# Mutating a helical minibinder against a PemK/MazF family toxin

A phenylalanine near the target's C-terminus offered its ring to one binder helix and its backbone to another. The target was a type II toxin-antitoxin system PemK/MazF family toxin from Gryllotalpicola, and the binder had 63 residues. All structures and outcomes here were computed, not measured, and real binding may differ.

Target sequence: MGVLAVGEIVAVDFPFTDGSRLKRRPAMVVASMTRGDAVVSYITSQPQPGSVLLPSRFVSTTGGGLPLDSFIRPEKLYTVGPSAVVRRLGEADRRVVHEVLARLRELFTPR

Starting design: DRLEKELDKFKEAVKDSKGAPLDEKEKIELEGAFVGLAFQARGDEKLLKKVNEAFIEFDEVNQ

Co-folded model of the target and the binder:
Amino acid sequence: MGVLAVGEIVAVDFPFTDGSRLKRRPAMVVASMTRGDAVVSYITSQPQPGSVLLPSRFVSTTGGGLPLDSFIRPEKLYTVGPSAVVRRLGEADRRVVHEVLARLRELFTPR
Amino acid sequence: DRLEKELDKFKEAVKDSKGAPLDEKEKIELEGAFVGLAFQARGDEKLLKKVNEAFIEFDEVNQ
């Protein structure tokens, strides 16, 4: 798997909360770290306050894309190693990427 | 140690940007680098402060 870029939509295997199993979910890459680790924002089918709409048409289809409009939860961040990334699904439109990054900047910047 | 090394790399990129304006993709990548550092540092107040100070410098240079 090549280096992940900010704004890529990937399929990631996440552990269940009890740690016994993995579930495969889409996520947006928001940072690439050294040695191939990445920070990703969780993507869900459920709209929630503070989530960012990701229309399916705003994801490139080179890796299959996303079949349905989805929602990025910027605050739900995970550090994942290269082995947890199953495959690349596409790249998100820059407008969505900018909104996610703006929301993340607000989370980490003190007032 | 590893996060401090990554912070140093981010600071170097910010310093380099003073000599040549970043394009939009490069700005997105550096904003992502900040987010990654801040997330990784969230349990270390001293490190998080250093990360935020570095981003303020980025923001001042690249507005």
């Amino acid at each position: 798997m090549g280096v992940l870029a900010v704004g890529e939509i990937v399929a990631v295997d996440f552990p269940f909360t009890d740690g016994s199993r993995l579930k495969r979910r889409p996520a947006m890459v928001v940072a690439s770290m050294t040695r191939g680790d990445a920070v990703v924002s969780y993507i869900t089918s459920q709209p929630q306050p503070g989530s960012v709409l990701l229309p399916s048409r705003f994801v490139s289809t080179t890796g299959g894309g996303l079949p349905l409009d989805s929602f990025i939860r910027p605050e739900k961040l995970y550090t994942v190693g290269p082995s947890a990334v199953v495959r690349r699904l596409g790249e998100a439109d820059r407008r969505v990427v900018h909104e996610v990054l703006a929301r993340l900047r607000e989370l980490f910047t003190p007032r | 140690d590893r996060l401090e090394k990554e912070l140093d790399k981010f600071k170097e990129a910010v310093k380099d940007s003073k000599g040549a304006p970043l394009d939009e993709k490069e700005k997105i990548e550096l904003e992502g680098a900040f987010v990654g550092l801040a997330f990784q540092a969230r349990g270390d107040e001293k490190l998080l402060k250093k990360v935020n100070e570095a981003f303020i410098e980025f923001d001042e240079v690249n507005q």

That phenylalanine, Phe108, lay against Phe34, Ala38 and Phe39 of binder helix 2. Earlier in this helix, Ile28 rested among the target's Val6, Arg94 and His98. Helix 1 reached target Thr34 and Asp37, while helix 3 met the stretch from Arg105 to Pro110. Each mutant was built on and compared with the working design, the best sequence up to that point.

## K49Y

K49Y left predicted affinity about the same and was not kept. Lys49, in binder helix 3, had no stable partner, and tyrosine only grazed target Pro110. Elsewhere, binder Arg2 gained a hydrogen bond to target Thr34 while binder Gln40 lost one to Thr79, so small changes may have cancelled.

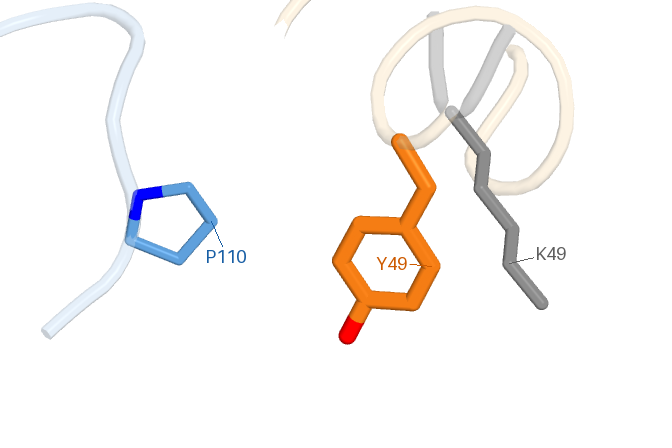
K49Y near target Pro110, with the old side chain in gray, the new one in orange and the target in blue. Here and below, any dashes link polar atoms that lie close in one sampled model; the text follows the consensus of the predictions, so the two can differ.

## E24F+F39M

The calculation disfavored E24F+F39M, which was dropped. In binder helix 2, Glu24 had hydrogen-bonded to target His98, and Phe39 had nestled among target Val39, Leu77, Tyr78 and Phe108. The mutant could not be placed reliably on the target. Flexible methionine may fill that hydrophobic patch less well than a ring, but the two mutations were not separated.

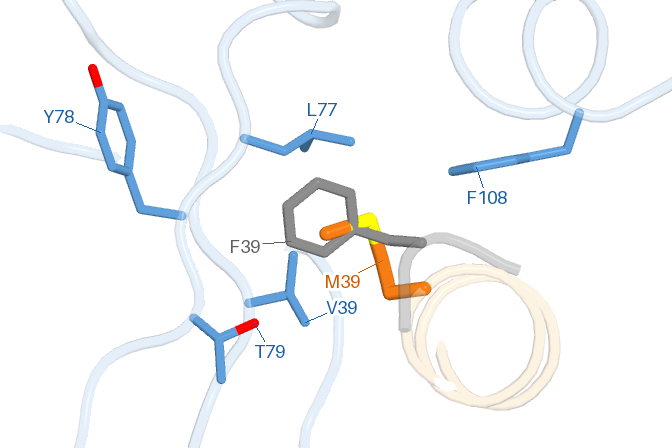
F39M among target Val39, Leu77, Tyr78, Thr79 and Phe108.

## L37I

L37I made no appreciable difference to the prediction and was set aside. Although it belonged to binder helix 2, Leu37 had no lasting target contact, and isoleucine merely brushed target Met33. Exchanging similar hydrophobic residues at the margin probably changed little.

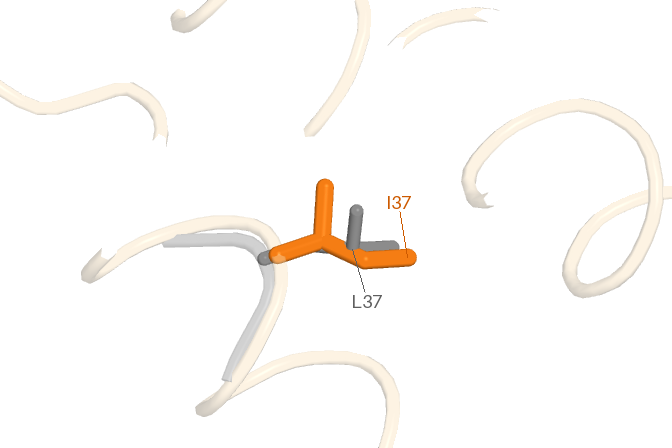
L37I, with no target residue near enough to be drawn.

## E24I+I28K

Predicted affinity held level with E24I+I28K, so the starting design remained. Binder position 24 exchanged its hydrogen bond to target His98 for packing against Arg94. Lys28 gave up isoleucine's contacts with target Val6, Arg94 and His98 for a salt bridge to Glu91. The binder shifted, and its Glu31 paired with target Arg94, suggesting that new charge pairs offset the lost contacts.

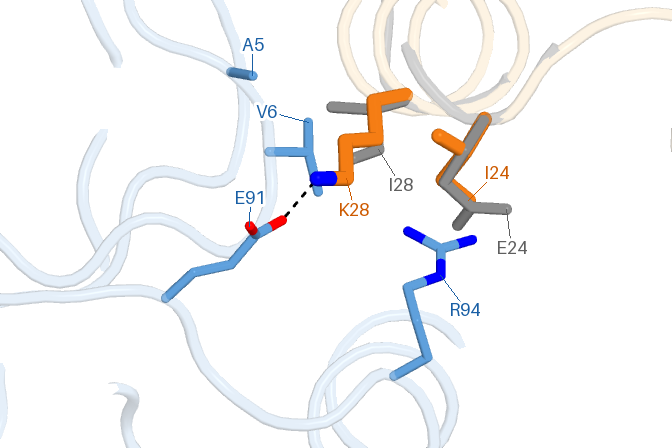
E24I+I28K near target Ala5, Val6, Glu91 and Arg94, with the old binder superimposed on the new placement.

## A38I

A38I was predicted to destabilize the complex and was discarded. Ala38, in binder helix 2, had set its methyl group directly against target Phe108. No dependable arrangement emerged with isoleucine, plausibly because a larger, branched side chain had no room beside the ring.

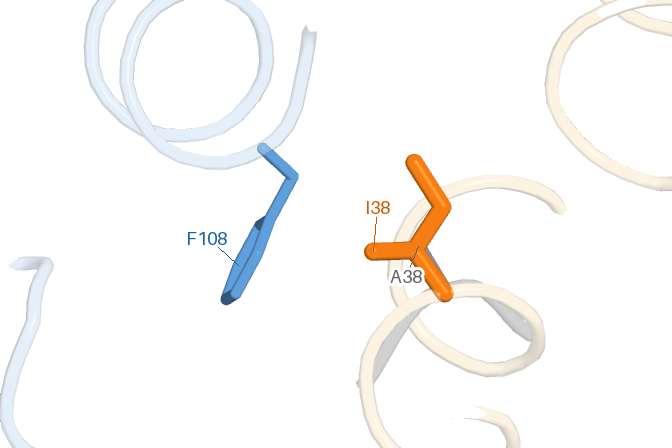
A38I beside target Phe108.

## F55L

F55L brought a predicted gain and became the working design. In binder helix 3, leucine lay against target Arg105 just as phenylalanine had. The differences appeared elsewhere: binder Ile28 added contacts with target Val97 and Leu101, and binder Gln40 met Met33, although hydrogen bonds to target Thr34 and Thr79 were lost. The smaller side chain may have let helix 2 settle more closely.

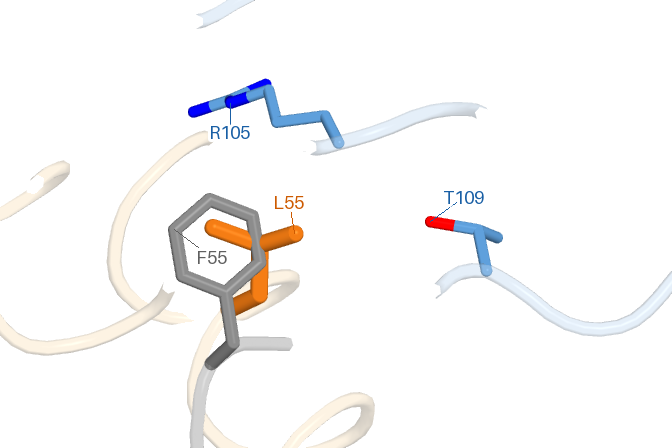
F55L with target Arg105 and Thr109.

## I28L+E45K

The calculation neither favored nor disfavored I28L+E45K, and the pair was not adopted. Binder Leu28 held on to target Val97, His98 and Leu101 but let go of Val6 and Arg94. Position 45, in helix 3, had no steady partner before or after. Hydrogen bonds regained at target Thr34 and Thr79 may have balanced the losses.

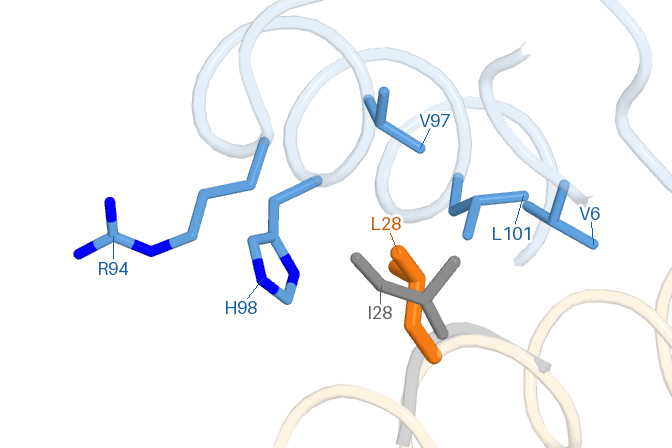
I28L among target Val6, Arg94, Val97, His98 and Leu101.

## K25Y+G36Y+L48I

K25Y+G36Y+L48I gave a predicted loss and was rejected. The original binder residues had only skimmed the target: Lys25 at Arg94, Gly36 at Ala31 and Val39, and Leu48 at Phe108. The mutant yielded no trustworthy complex. A tyrosine replacing a target-facing glycine in helix 2 could have caused crowding, though any of the mutations might have been responsible.

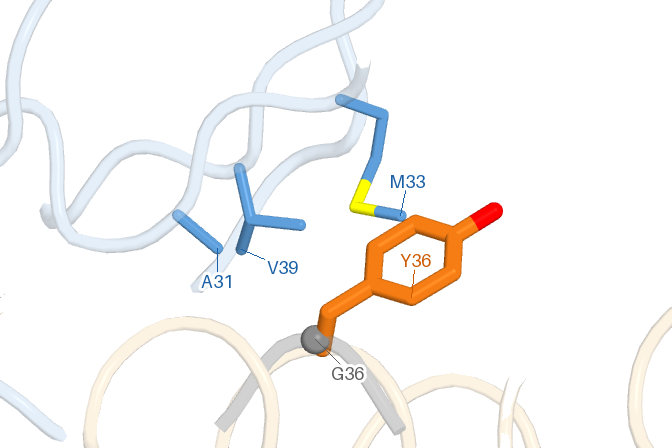
G36Y with target Ala31, Met33 and Val39.

## I28W

I28W was neutral in the calculation and was not retained. Tryptophan preserved the contacts of binder Ile28 with target Val6, Arg94, Val97 and Leu101, but not His98. Binder Glu24 switched from His98 to a salt bridge with Arg94, and binder Lys25 paired with target Glu91. This end of helix 2 apparently had room to rearrange around a large ring.

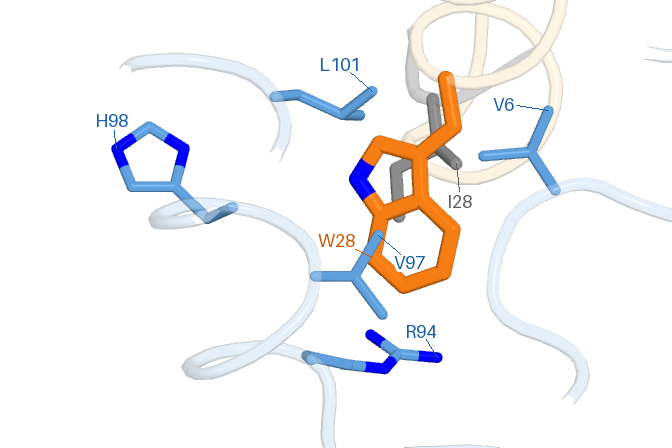
I28W among target Val6, Arg94, Val97, His98 and Leu101.

## D1S+K49Y+E60K

With D1S+K49Y+E60K, predicted affinity rose, and all three joined F55L in the working design. Neither the binder's N-terminal residue nor positions 49 and 60 in helix 3 held a steady target contact before or after, so contacts did not explain the gain. K49Y alone had been neutral earlier. The binder's less negative charge may have mattered.

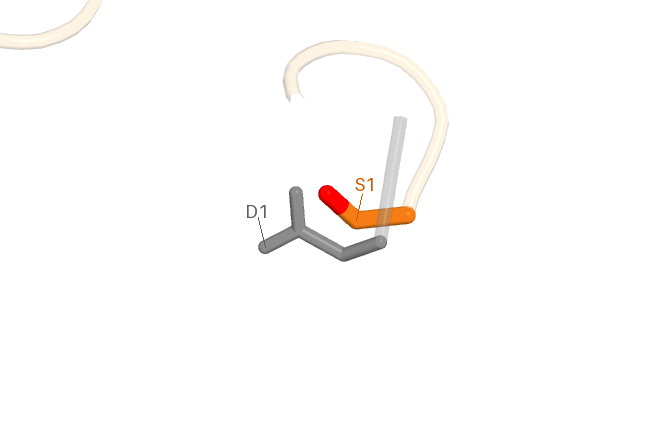
D1S, with no target residue within drawing distance.

## E24K+G32A+Q40K

E24K+G32A+Q40K produced a large predicted loss and was abandoned. Along binder helix 2, Lys24 lost the hydrogen bond to target His98, while Lys40 still met target Met33. Binder Gly32 had sat lightly over target Val6, Val30, Ala31 and Leu101. Alanine pressed against Val6, and binder Ile28 came away from Val6, Val97 and His98. The added methyl may have propped the helix off the surface, although G32A was never tested alone.

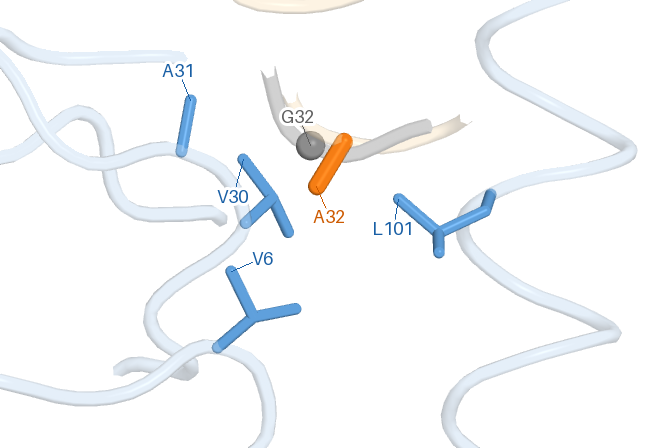
G32A facing target Val6, Val30, Ala31 and Leu101.

## R2E+E24S+N52F

Predicted affinity fell with R2E+E24S+N52F, leaving the working design unchanged. R2E removed a positive charge near target Arg35, and binder Ser24 maintained the hydrogen bond to His98. In helix 3, Phe52 spread across target Phe108, Thr109 and Pro110 but lacked asparagine's bond to the Phe108 backbone. The cost may have arisen elsewhere, as binder Glu31 lost its salt bridge to target Arg105 and binder Phe34 left Phe108.

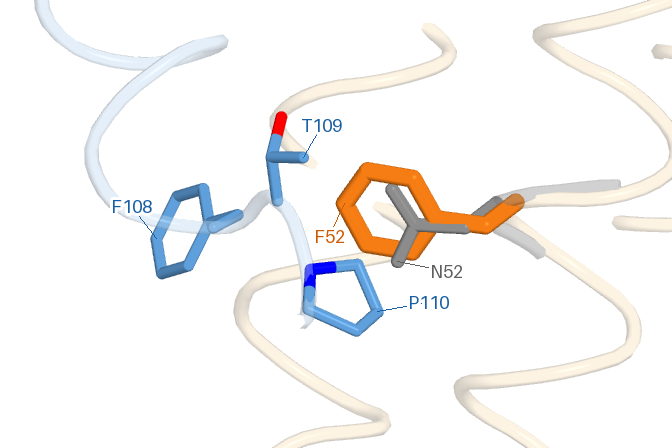
N52F alongside target Phe108, Thr109 and Pro110.

## E6K+E31D+L55H

E6K+E31D+L55H was disfavored by the calculation and went no further. Binder position 6 stayed in glancing contact with target Thr34. The shorter Asp31 in helix 2 touched target Leu101 but no longer formed the salt bridge to Arg105. Binder His55 remained against Arg105 and added a backbone hydrogen bond, yet binder Phe34 lost both Arg105 and Phe108. A disturbed arrangement around the arginine was a plausible cause.

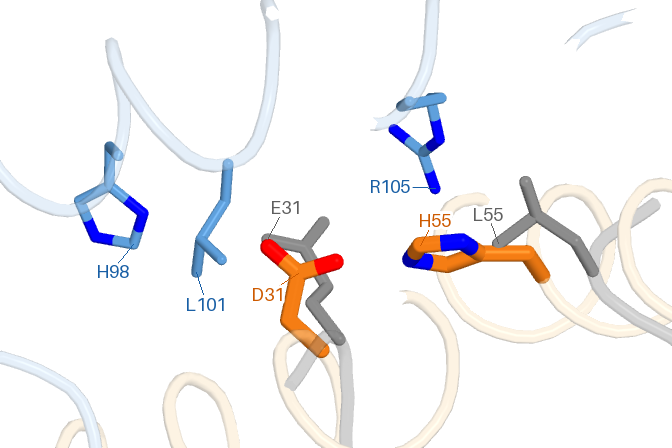
E31D+L55H with target His98, Leu101 and Arg105.

## R2K+L55Q

A predicted loss followed R2K+L55Q, and neither mutation was kept. Binder Arg2 had been close to the like-charged target Arg35, whereas lysine grazed Thr34. Binder Gln55 still lay against target Arg105, and binder Glu29 lost its hydrogen bond to the Val6 backbone. Polar glutamine may suit the nonpolar stem of Arg105 less well than leucine, though R2K could have contributed.

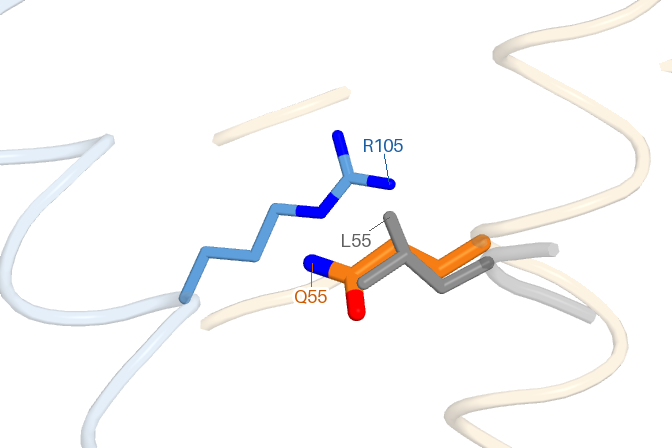
L55Q beside target Arg105.

## E29D

E29D had no clear effect on predicted affinity and was passed over. In binder helix 2, Glu29 had leaned on target Val6 and hydrogen-bonded to its backbone. Aspartate, shorter by one methylene, scarcely reached it. The bond was apparently dispensable, perhaps because water competes for such polar groups.

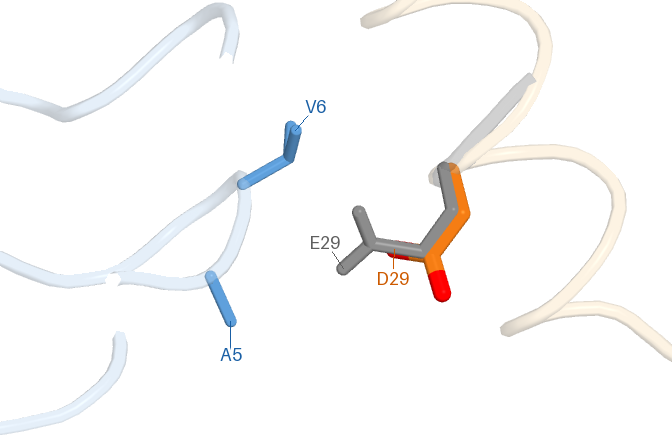
E29D near target Ala5 and Val6.

## E6M+E45K

E6M+E45K was predicted to stabilize the complex, and both mutations entered the working design. In binder helix 1, position 6 moved its faint contact from target Thr34 to Met33, while position 45 still had no steady partner. Binder Glu29 gained packing against target Ala5, and binder Glu31 against Leu101 and Arg105. Other contacts lapsed, including the bond from binder Glu24 to His98. Altered seating or reduced negative charge could have helped, but neither mutation was isolated.

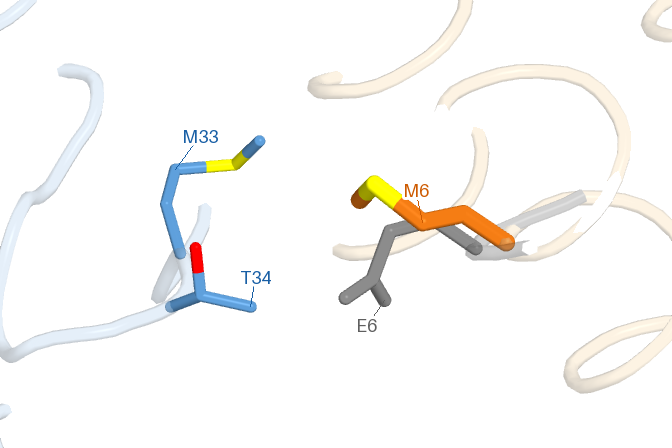
E6M near target Met33 and Thr34.

## I28L

On its own, I28L lowered predicted affinity, so isoleucine stayed. Binder Ile28 had touched target Val6, Arg94 and His98, whereas leucine kept only His98. The neighboring binder Glu29 also lost its hold on target Ala5 and Val6, suggesting that this end of the helix loosened. The same mutation had been neutral alongside E45K in an earlier design, so its cost seemed to depend on the surrounding sequence.

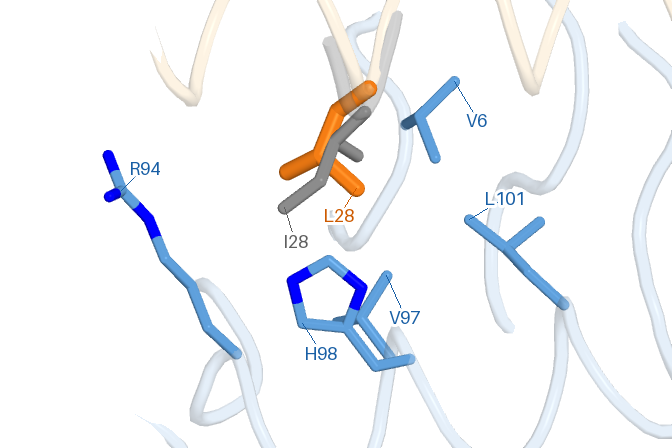
I28L with target Val6, Arg94, Val97, His98 and Leu101.

## Y49W

Y49W left the prediction essentially unchanged and was not carried forward. By this stage binder Tyr49 rested against target Pro110, and tryptophan did likewise. Aromatic rings commonly pair well with proline, but the larger one found no additional partner.

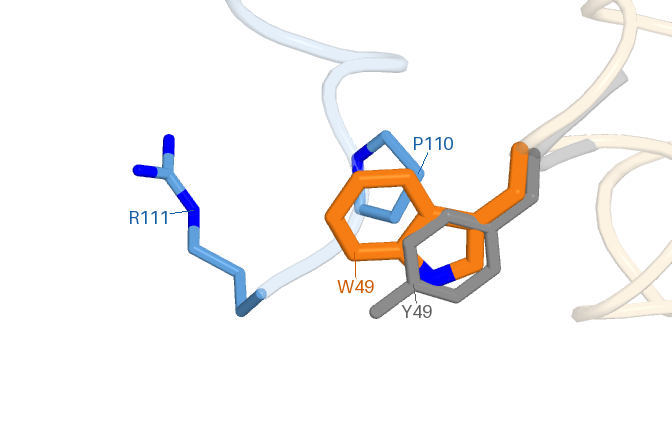
Y49W near target Pro110 and Arg111.

## N52H

The calculation favored N52H, which joined the working design. Histidine in binder helix 3 retained the contact with target Pro110 but gave up the hydrogen bond to the Phe108 backbone, and binder Leu48 moved off Pro110. A compact ring may fit well against the proline, but the contacts alone did not account for the gain.

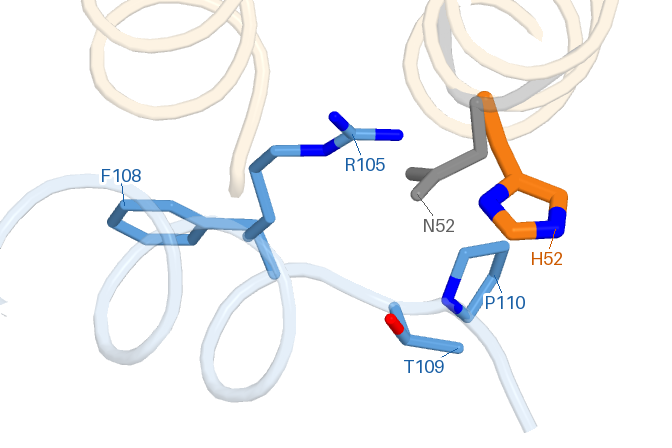
N52H with target Arg105, Phe108, Thr109 and Pro110.

## The final design

The best design was D1S+E6M+E45K+K49Y+N52H+F55L+E60K. It showed a large predicted gain over the start, and its interface was modelled with confidence.

Final sequence: SRLEKMLDKFKEAVKDSKGAPLDEKEKIELEGAFVGLAFQARGDKKLLYKVHEALIEFDKVNQ

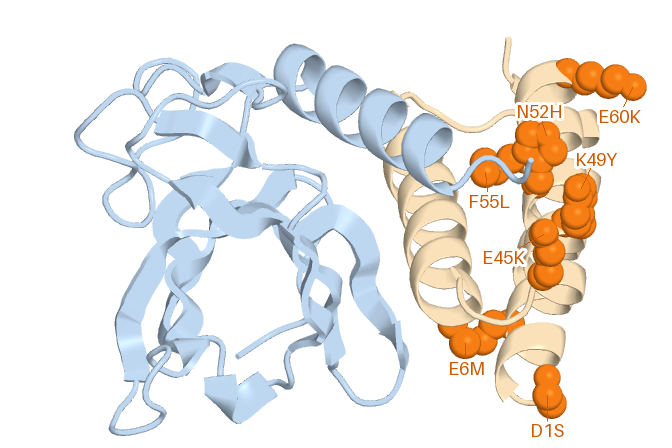
The whole final complex, with the target in pale blue, the binder in pale orange and side chains that differ from the start as orange spheres.

## What this target wants from a binder

The predictions favored keeping helix 2, which carried most of the interface and ended with its original sequence. Its hydrophobic face placed Ile28 against target Val6, Arg94 and His98, Val35 against target Leu104, Ala38 against target Phe108, and the Phe39 ring among target Val39, Leu77 and Phe108. Position 28 tolerated other large side chains in some backgrounds, but none surpassed isoleucine. Binder Arg42 also lay against Phe108, while binder Arg2, Glu29 and Gln40 hydrogen-bonded to target Thr34, the Val6 backbone and Thr79, respectively.

Around target Arg105, the favored arrangement combined salt bridges from binder Glu31 and Asp59 with a nonpolar leucine at position 55. At target Pro110, binder position 52 did better with histidine than asparagine, and position 49 accepted tyrosine or tryptophan. Both favored combinations removed acidic residues from the binder's periphery, although the role of charge remained an inference.

The predictions argued against adding bulk where helix 2 lay close to the target, directly for binder Ala38 and only through combined mutants for Gly32 and Gly36. They also disfavored combinations that replaced the binder's Phe39 ring, shortened Glu31, put phenylalanine at position 52 or made position 55 polar.